# Nanobody design against an Elusimicrobiota RNA-binding protein

The surface this nanobody covers is made of short helices, a neighbouring strand and the target's C-terminal tail, and it mixes acidic side chains with small or nonpolar ones. The target is an RNA-binding protein from an unclassified member of the Elusimicrobiota, and the sequence used may be just one domain of it. All structures and binding effects described here are computed, and none is measured.

Target sequence: MAITPGSDVIEFLKKKLGLDEKIMVLPAVWEKVLGPLAAGAEITGIKSGQLLVDVVSSAHFQEITLRRREIINKINQHFGRERVVRDIKIRIKQTEA

Starting nanobody (VHH, 118 residues): QVQLVESGGGLVRPGGSLRLSCAASGSISNLNSLGWYRQAPGKQRELVARINRSGYAYYADSVKGRFTISRDNAKNAVYLQMNSLKPEDTAVYYCNATRFYYILPRYWGQGTQVTVSS

A model of the two together, with the target as the first chain:
């Protein structure tokens, strides 16, 4: 089977565009899933399916940790069974230097 | 690329009120949250209040019931109504904005001084 460079580039671009679209809506999905809790729990990025979250308190840390699987499942359900988020990494951060 | 401009600070007596304003300017498509931090001399900058795009607000315990944050999504602006001000509220207040990307950049204004003194 001959390699088709243009086809490979097209598939890469389609995948990248699909990911960028999902990433663009992820903050809205996060806020919908967490509701009021999101006011004290801000997503700061995503890398290799790991959602990075800054929380304002240990209570927010504990609540999200307890609900980790539920939150991940609800986020991914929004994207039609694609696993956009595989894990959540949480950091407590109330102050800035 | 985001510029944040604070206004509304000043000198006020204990029990008084001030309203802070912050407007984002520049080519901004998706600010996710806007908020206020404050920094008193010799202290770290601390979160005062934050409001996300959906309108959910967080308040530090020290200001709950006295401060109200609100957001104008059309203007990407945030306001902080500060009532029943106390001397311990004296600080430089900084507007802060976040935008989600792969790594979330934080944007800061220049700060506006609030002084609560007799």
């Amino acid at each position: 089977m001959a390699i088709t460079p243009g086809s490979d580039v097209i598939e890469f671009l389609k995948k990248k565009l699909g990911l960028d679209e999902k990433i663009m809506v992820l903050p809205a999905v996060w806020e919908k899933v967490l509701g009021p809790l999101a006011a004290g729990a801000e997503i700061t990025g995503i890398k290799s399916g790991q959602l990075l979250v800054d929380v304002v308190s240990s209570a927010h840390f504990q609540e999200i940790t307890l609900r980790r699987r539920e939150i991940i499942n609800k986020i991914n359900q929004h994207f039609g069974r694609e696993r956009v988020v595989r894990d959540i990494k949480i950091r407590i951060k109330q102050t800035e230097a | 690329q985001v510029q944040l401009v604070e206004s509304g600070g000043g000198l006020v007596r204990p029990g008084g009120s001030l309203r802070l304003s912050c407007a984002a300017s520049g080519s901004i498509s998706n600010l996710n949250s806007l908020g206020w931090y404050r920094q008193a001399p010799g202290k770290q900058r601390e979160l005062v209040a934050r409001i996300n795009r959906s309108g959910y607000a967080y308040y530090a315990d020290s200001v709950k019931g006295r401060f109200t944050i609100s957001r104008d999504n059309a203007k990407n602006a945030v306001y902080l109504q500060m009532n029943s001000l106390k001397p311990e509220d004296t600080a430089v207040y900084y507007c802060n904005a976040t935008r989600f990307y792969y790594i979330l950049p934080r944007y800061w204004g220049q700060g506006t001084q609030v002084t609560v003194s007799s």

Residues are numbered sequentially along each chain, without an antibody numbering scheme. In the starting model, the binder's CDR2 lies along the target from Glu31 to Glu42, CDR3 reaches the Ile23–Pro27 helix and the Glu42–Ile46 strand, and the framework meets the tail at Thr95 and Glu96. Mutations are always in the binder, and each design is compared with its parent, the best design up to that point.

## The helix contacts of CDR2 and CDR3

Compared with the parent, the binder carrying S54G shows a predicted loss of affinity. Ser54 in CDR2 rests against the target's Glu31 and hydrogen-bonds to it through both backbone and side chain. Glycine keeps only the backbone bond, so the missing hydroxyl is a likely cause. The binder's Asn32 also leaves target Pro27 to bond with Glu42 and the Ile43 backbone, apparently without making up the loss.

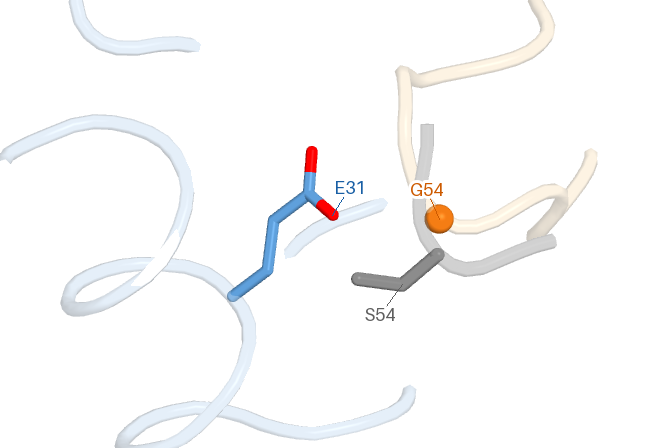
S54G beside target Glu31, with the old side chain gray, the new one orange and target residues blue. These views use one predicted model apiece and draw its polar contacts as dashes; a bond that most other predictions lack is treated as absent in the text.

The Y101P variant is predicted to be inconsequential. Tyr101 in CDR3 only grazes the target's Ile23 and Gly45, while proline settles against Leu19. Elsewhere, the binder's Thr98 stops packing against target Glu42, and its Arg106 loses a salt bridge to target Asp54. The gain and losses may cancel, and the starting design remains the parent.

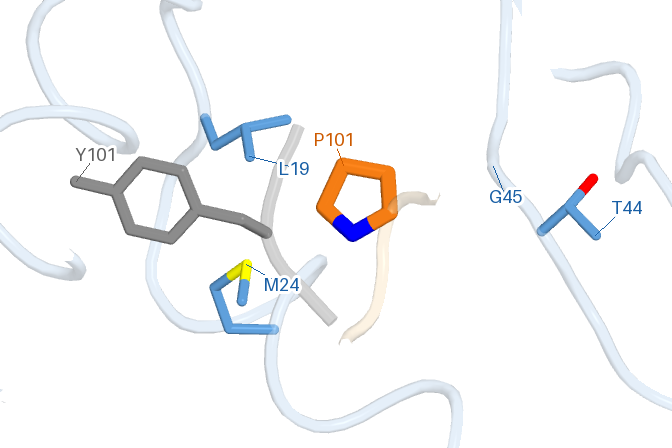
Y101P with target Leu19, Met24, Thr44 and Gly45, the old binder laid onto the new pose.

## CDR3 along the target strand

T98Y is a predicted improvement on the parent. Thr98 in CDR3 touches and hydrogen-bonds to the target's Glu42. Tyrosine still lies against Glu42 but bonds instead to the backbone of Ile43. That longer reach to the strand may outweigh the contacts lost by binder Phe100 (to Leu26 and Ile46) and Arg106 (to Asp54). T98Y is carried forward.

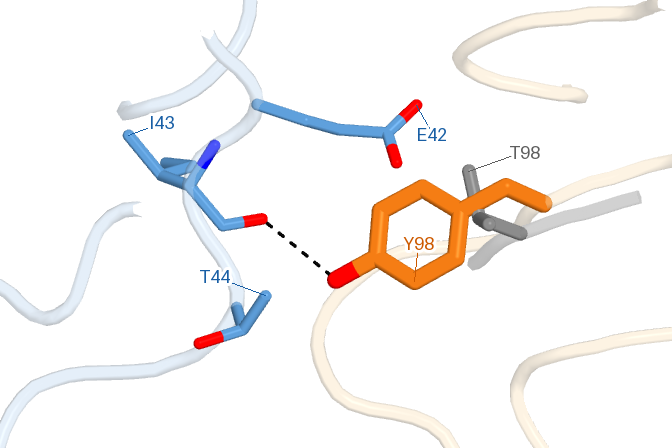
T98Y with target Glu42, Ile43 and Thr44.

For this binder, Y98N is expected to hinder binding. Asparagine gives up the bond to the target's Ile43 backbone and bonds to Glu42, much as threonine does, and binder Phe100 regains target Leu26 and Ile46. In this background, tyrosine's reach seems worth more than a short polar contact.

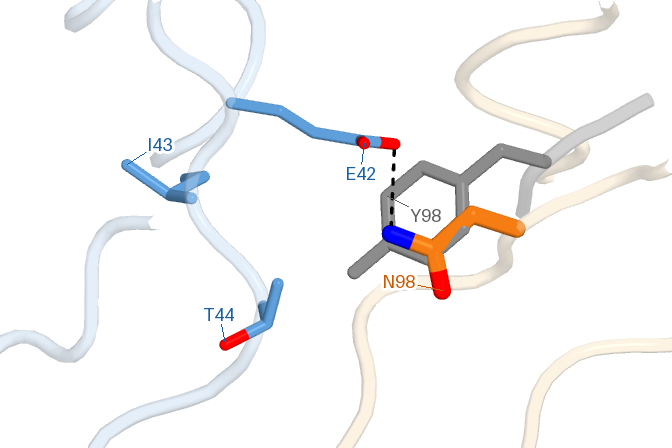
Y98N with target Glu42, Ile43 and Thr44.

If F100M is tested, it should come out far behind the parent. The CDR3 Phe100 ring sits between helix and strand, touching the target's Ile23, Pro27, Ile43, Thr44 and Gly45. Methionine holds no steady contact, and the binder is modelled in a different pose. A flexible chain is probably a poor substitute for a flat, rigid ring on this patch.

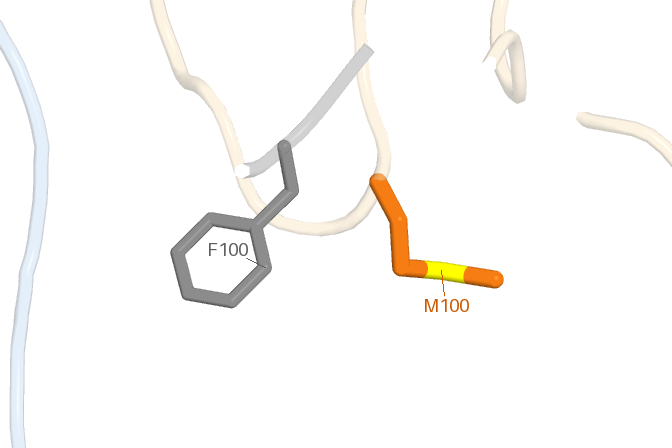
Close-up of F100M, the old binder laid onto the new pose.

## CDR2 and the surface around target Ala39

Relative to the parent, Y58W+Y101R shows a large predicted loss of affinity. In the parent, CDR2 Tyr58 covers the target's Ala39, Val56 and His60, and Tyr101 leans on Ile23. The variant cannot be placed reliably on the target. A bulkier ring and a charge at a nonpolar contact are both plausible causes, and this design alone cannot separate them.

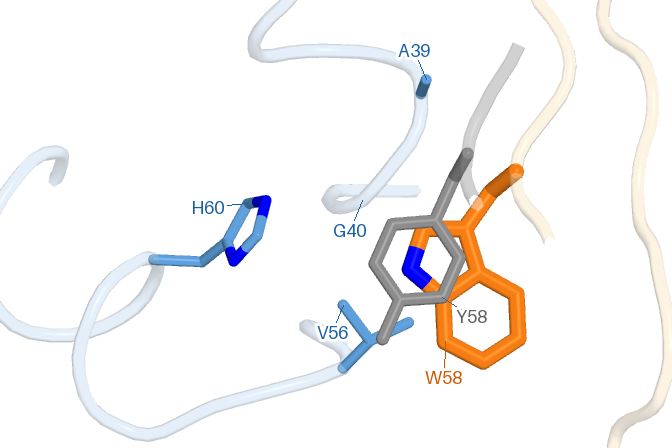
Y58W with target Ala39, Gly40, Val56 and His60.

The computed verdict on R53Y is strongly detrimental. Arg53 in CDR2 only brushes the target's Glu31, whereas the tyrosine variant bonds to it through the backbone. Contact with target Ile23 passes from the binder's Tyr101 to Tyr102. These small shifts do not explain so large a drop.

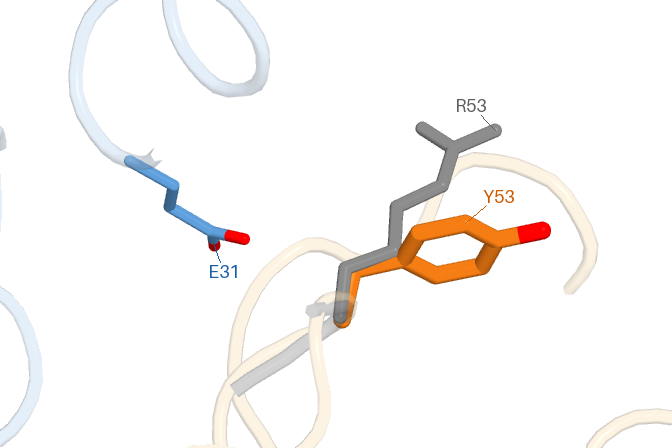
R53Y beside target Glu31.

R50D is predicted to be a major regression from the parent. Arg50 in CDR2 lies against the target's Glu42 and forms a salt bridge with it. With aspartate, the model finds no dependable binding position. The mutation removes the bridge and brings like charges together, which probably repels this part of the target.

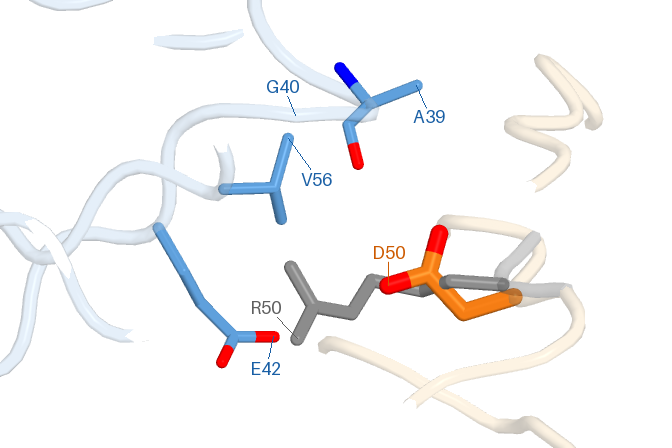
R50D with target Ala39, Gly40, Glu42 and Val56, the variant laid onto the parent's pose.

S33N+Y58F is expected to hinder binding severely. In the parent, CDR1 Ser33 hydrogen-bonds to the target's Glu42, and Tyr58 covers Ala39, Val56 and His60. The variant's placement is too uncertain for its contacts to be read. Asparagine may crowd the Glu42 site, or the tyrosine hydroxyl may matter, but neither mutation is isolated.

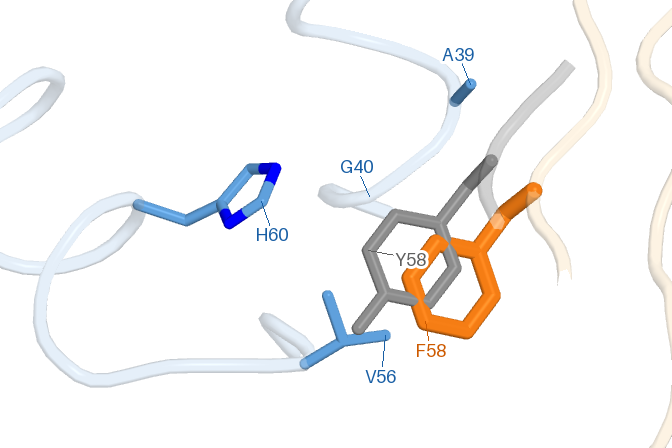
Y58F with target Ala39, Gly40, Val56 and His60.

R53N+S54H should fall far behind the parent, according to the prediction. Arg53 hardly meets the target's Glu31, but Ser54 bonds to it by backbone and side chain, and the variant has no trustworthy pose. Losing the small hydroxyl would fit the S54G result, although the mutation at position 53 may contribute too.

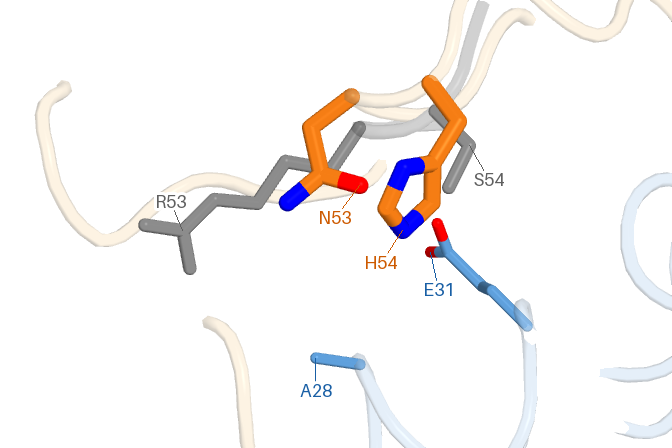
R53N+S54H with target Ala28 and Glu31, the variant laid onto the parent's pose.

On its own, Y58W shows a steep predicted loss of affinity against the parent. Tyrosine's contacts with the target's Ala39, Val56 and His60 give way to a complex that cannot be modelled with confidence, perhaps because the indole is too large for the site. Y58W is therefore enough to account for the Y58W+Y101R result, and the effect of Y101R stays unknown.

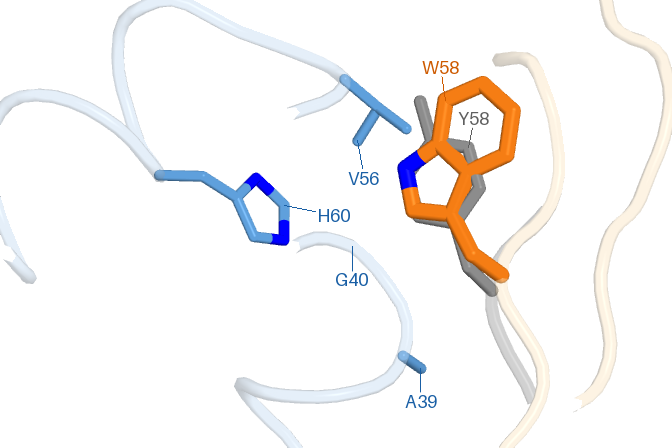
Y58W alone, with target Ala39, Gly40, Val56 and His60.

## CDR2 between target Glu31 and Glu42

The N52V+P105Y variant is predicted to be beneficial. Asn52 in CDR2 touches the target's Glu31, and valine adds Ala39, whose methyl group suits a nonpolar neighbour. Position 105 in CDR3 has no lasting target contact as either proline or tyrosine. Nearby, though, binder Phe100 regains target Ile46, and Tyr101 and Tyr102 engage target Asp20 by packing and hydrogen bonding, respectively. Removing the proline may let the loop resettle, but the credit cannot be divided. Both mutations join T98Y in the new parent.

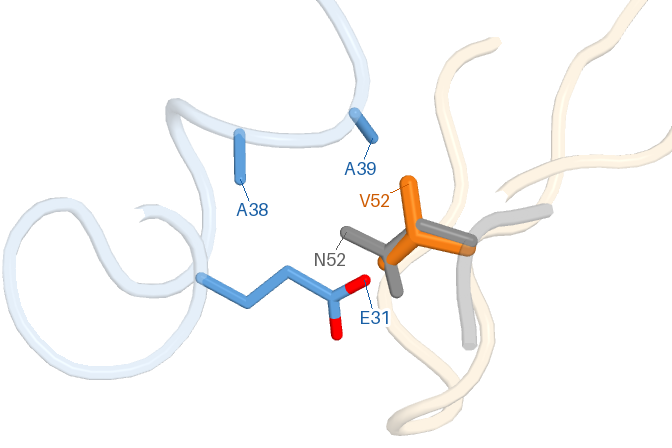
N52V with target Glu31, Ala38 and Ala39.

R50V represents a large computed regression. In this parent, Arg50 hydrogen-bonds to the target's Ala39 backbone as well as packing and pairing with Glu42. Valine can form neither polar interaction, and no reliable pose emerges. Since valine is uncharged, the result suggests that losing arginine is costly even without repulsion.

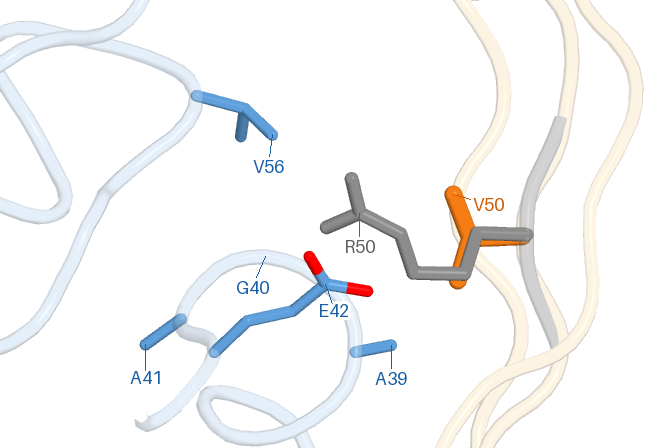
R50V with target Ala39, Gly40, Ala41, Glu42 and Val56, the variant laid onto the parent's pose.

For this binder, Y56W is predicted to hinder binding greatly. Both rings at this CDR2 position lie over the target's Gly35 and Pro36. The losses are distant: binder Tyr101 leaves target Asp20, and binder Arg106 loses its salt bridge to target Glu96. The larger ring may nudge the whole binder, but the local contacts do not explain the drop.

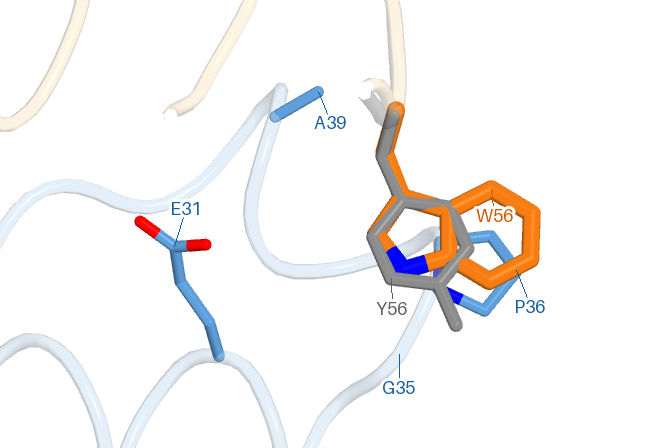
Y56W with target Glu31, Gly35, Pro36 and Ala39.

## The loops surrounding target Glu42

If the reversion Y98T is tested, it should come out ahead of the parent. Tyr98 lies against the target's Glu42 and Ile43 and bonds to the Ile43 backbone. Threonine only skims Glu42, but the binder's Leu104 now packs against that glutamate. Tyrosine is favored before N52V+P105Y and threonine after, so the preference appears to depend on the surroundings, with the smaller residue perhaps leaving room for CDR3 to settle. This design becomes the parent.

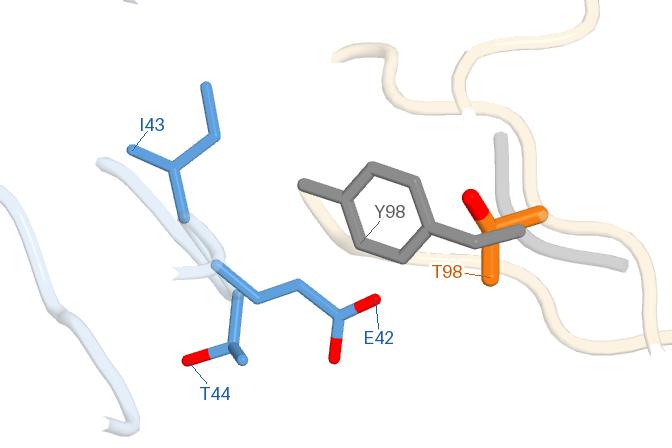
Y98T with target Glu42, Ile43 and Thr44.

In comparison to the parent, R50G shows a large predicted loss of affinity. Arginine's links to the target's Glu42 and Ala39 backbone disappear, and the binder takes another pose in which Gly50 is only just in reach of target Met24. Together with aspartate and valine, this suggests that the long, positive side chain helps fix the binder's orientation.

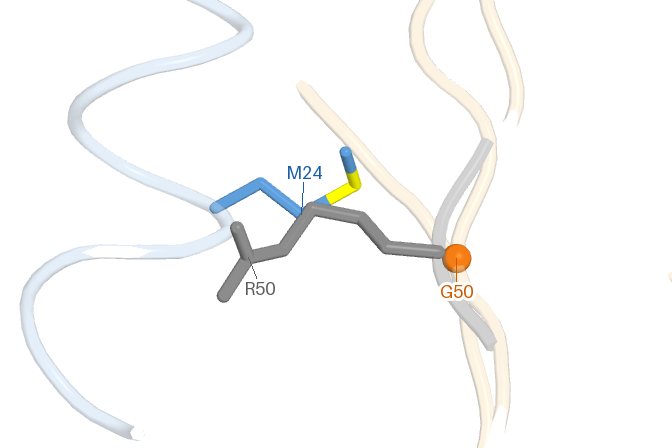
R50G with target Met24, the old binder laid onto the new pose.

The computed verdict on R53S+A57T is inconsequential, and the parent is kept. Position 53 bonds to the target's Glu31 through its backbone, which serine does as well as arginine. CDR2 position 57 makes only glancing contact with target Ala39 either way, and binder Ser54 gains some packing against Glu31. Arginine thus seems dispensable at 53 in this pairing, although tyrosine fares badly there.

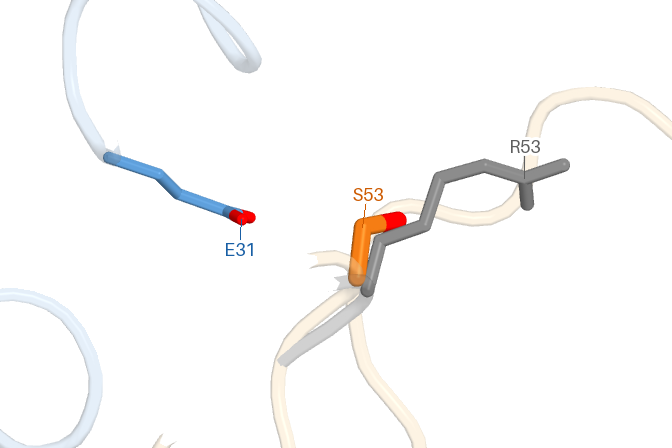
R53S beside target Glu31.

N32E+L104N is a large predicted regression from the parent. CDR1 position 32 touches the target's Pro27 as either residue. In CDR3, Asn104 keeps leucine's packing and backbone bond with target Thr44 but swaps packing against Glu42 for a hydrogen bond. Binder Thr98 also bonds to Glu42, while Arg50 stops packing against it. Lost nonpolar cover, or an added negative charge near an acidic surface, could be responsible.

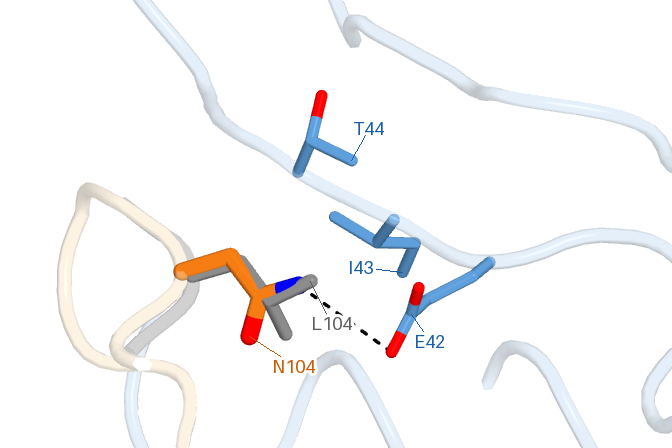
L104N with target Glu42, Ile43 and Thr44.

## The whole interface

The best design overall is the Y98T revertant, which differs from the start only by N52V+P105Y. It is predicted to bind far better than the start, with a confidently modelled interface.

Final sequence: QVQLVESGGGLVRPGGSLRLSCAASGSISNLNSLGWYRQAPGKQRELVARIVRSGYAYYADSVKGRFTISRDNAKNAVYLQMNSLKPEDTAVYYCNATRFYYILYRYWGQGTQVTVSS

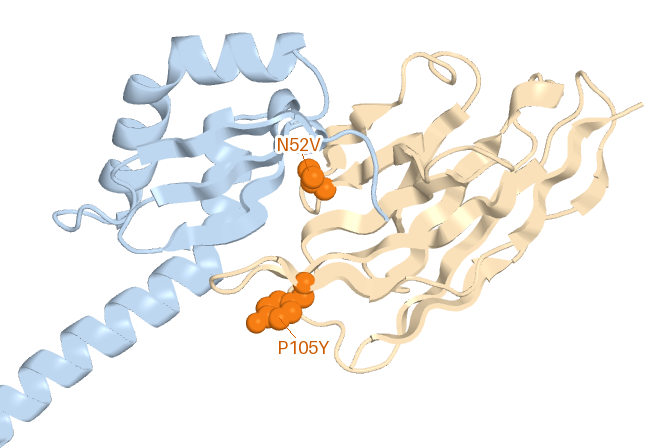
The final complex, with the target pale blue, the binder pale orange and the side chains that differ from the start as orange spheres.

## What the target wants

The predictions favor a long, positive side chain at binder position 50, where arginine reaches the target's Glu42 and Ala39 backbone. They favor phenylalanine at 100, between the target's Pro27 and Ile43–Ile46, and a small hydroxyl at 54 for target Glu31. Tyrosine is preferred to tryptophan at both 56, over target Gly35 and Pro36, and 58, over target Ala39, Val56 and His60.

Valine at 52 and tyrosine at 105 are favored as a pair, and alongside them threonine is preferred at 98. In that setting, the binder's Tyr101 and Tyr102 cover target Asp20 and Ile23, while Tyr102 and Leu104 bond backbone to backbone with the target strand. The binder's framework and Arg106 hold the target's tail, though these positions are not varied here.

The changes to avoid, on these predictions, are acidic or short residues at 50, methionine at 100, glycine at 54, tyrosine at 53 and larger rings at 56 or 58. S33N+Y58F, R53N+S54H and N32E+L104N are disfavored as pairs. Extra hydrogen bonds to the target's Glu42 do not by themselves signal a better design.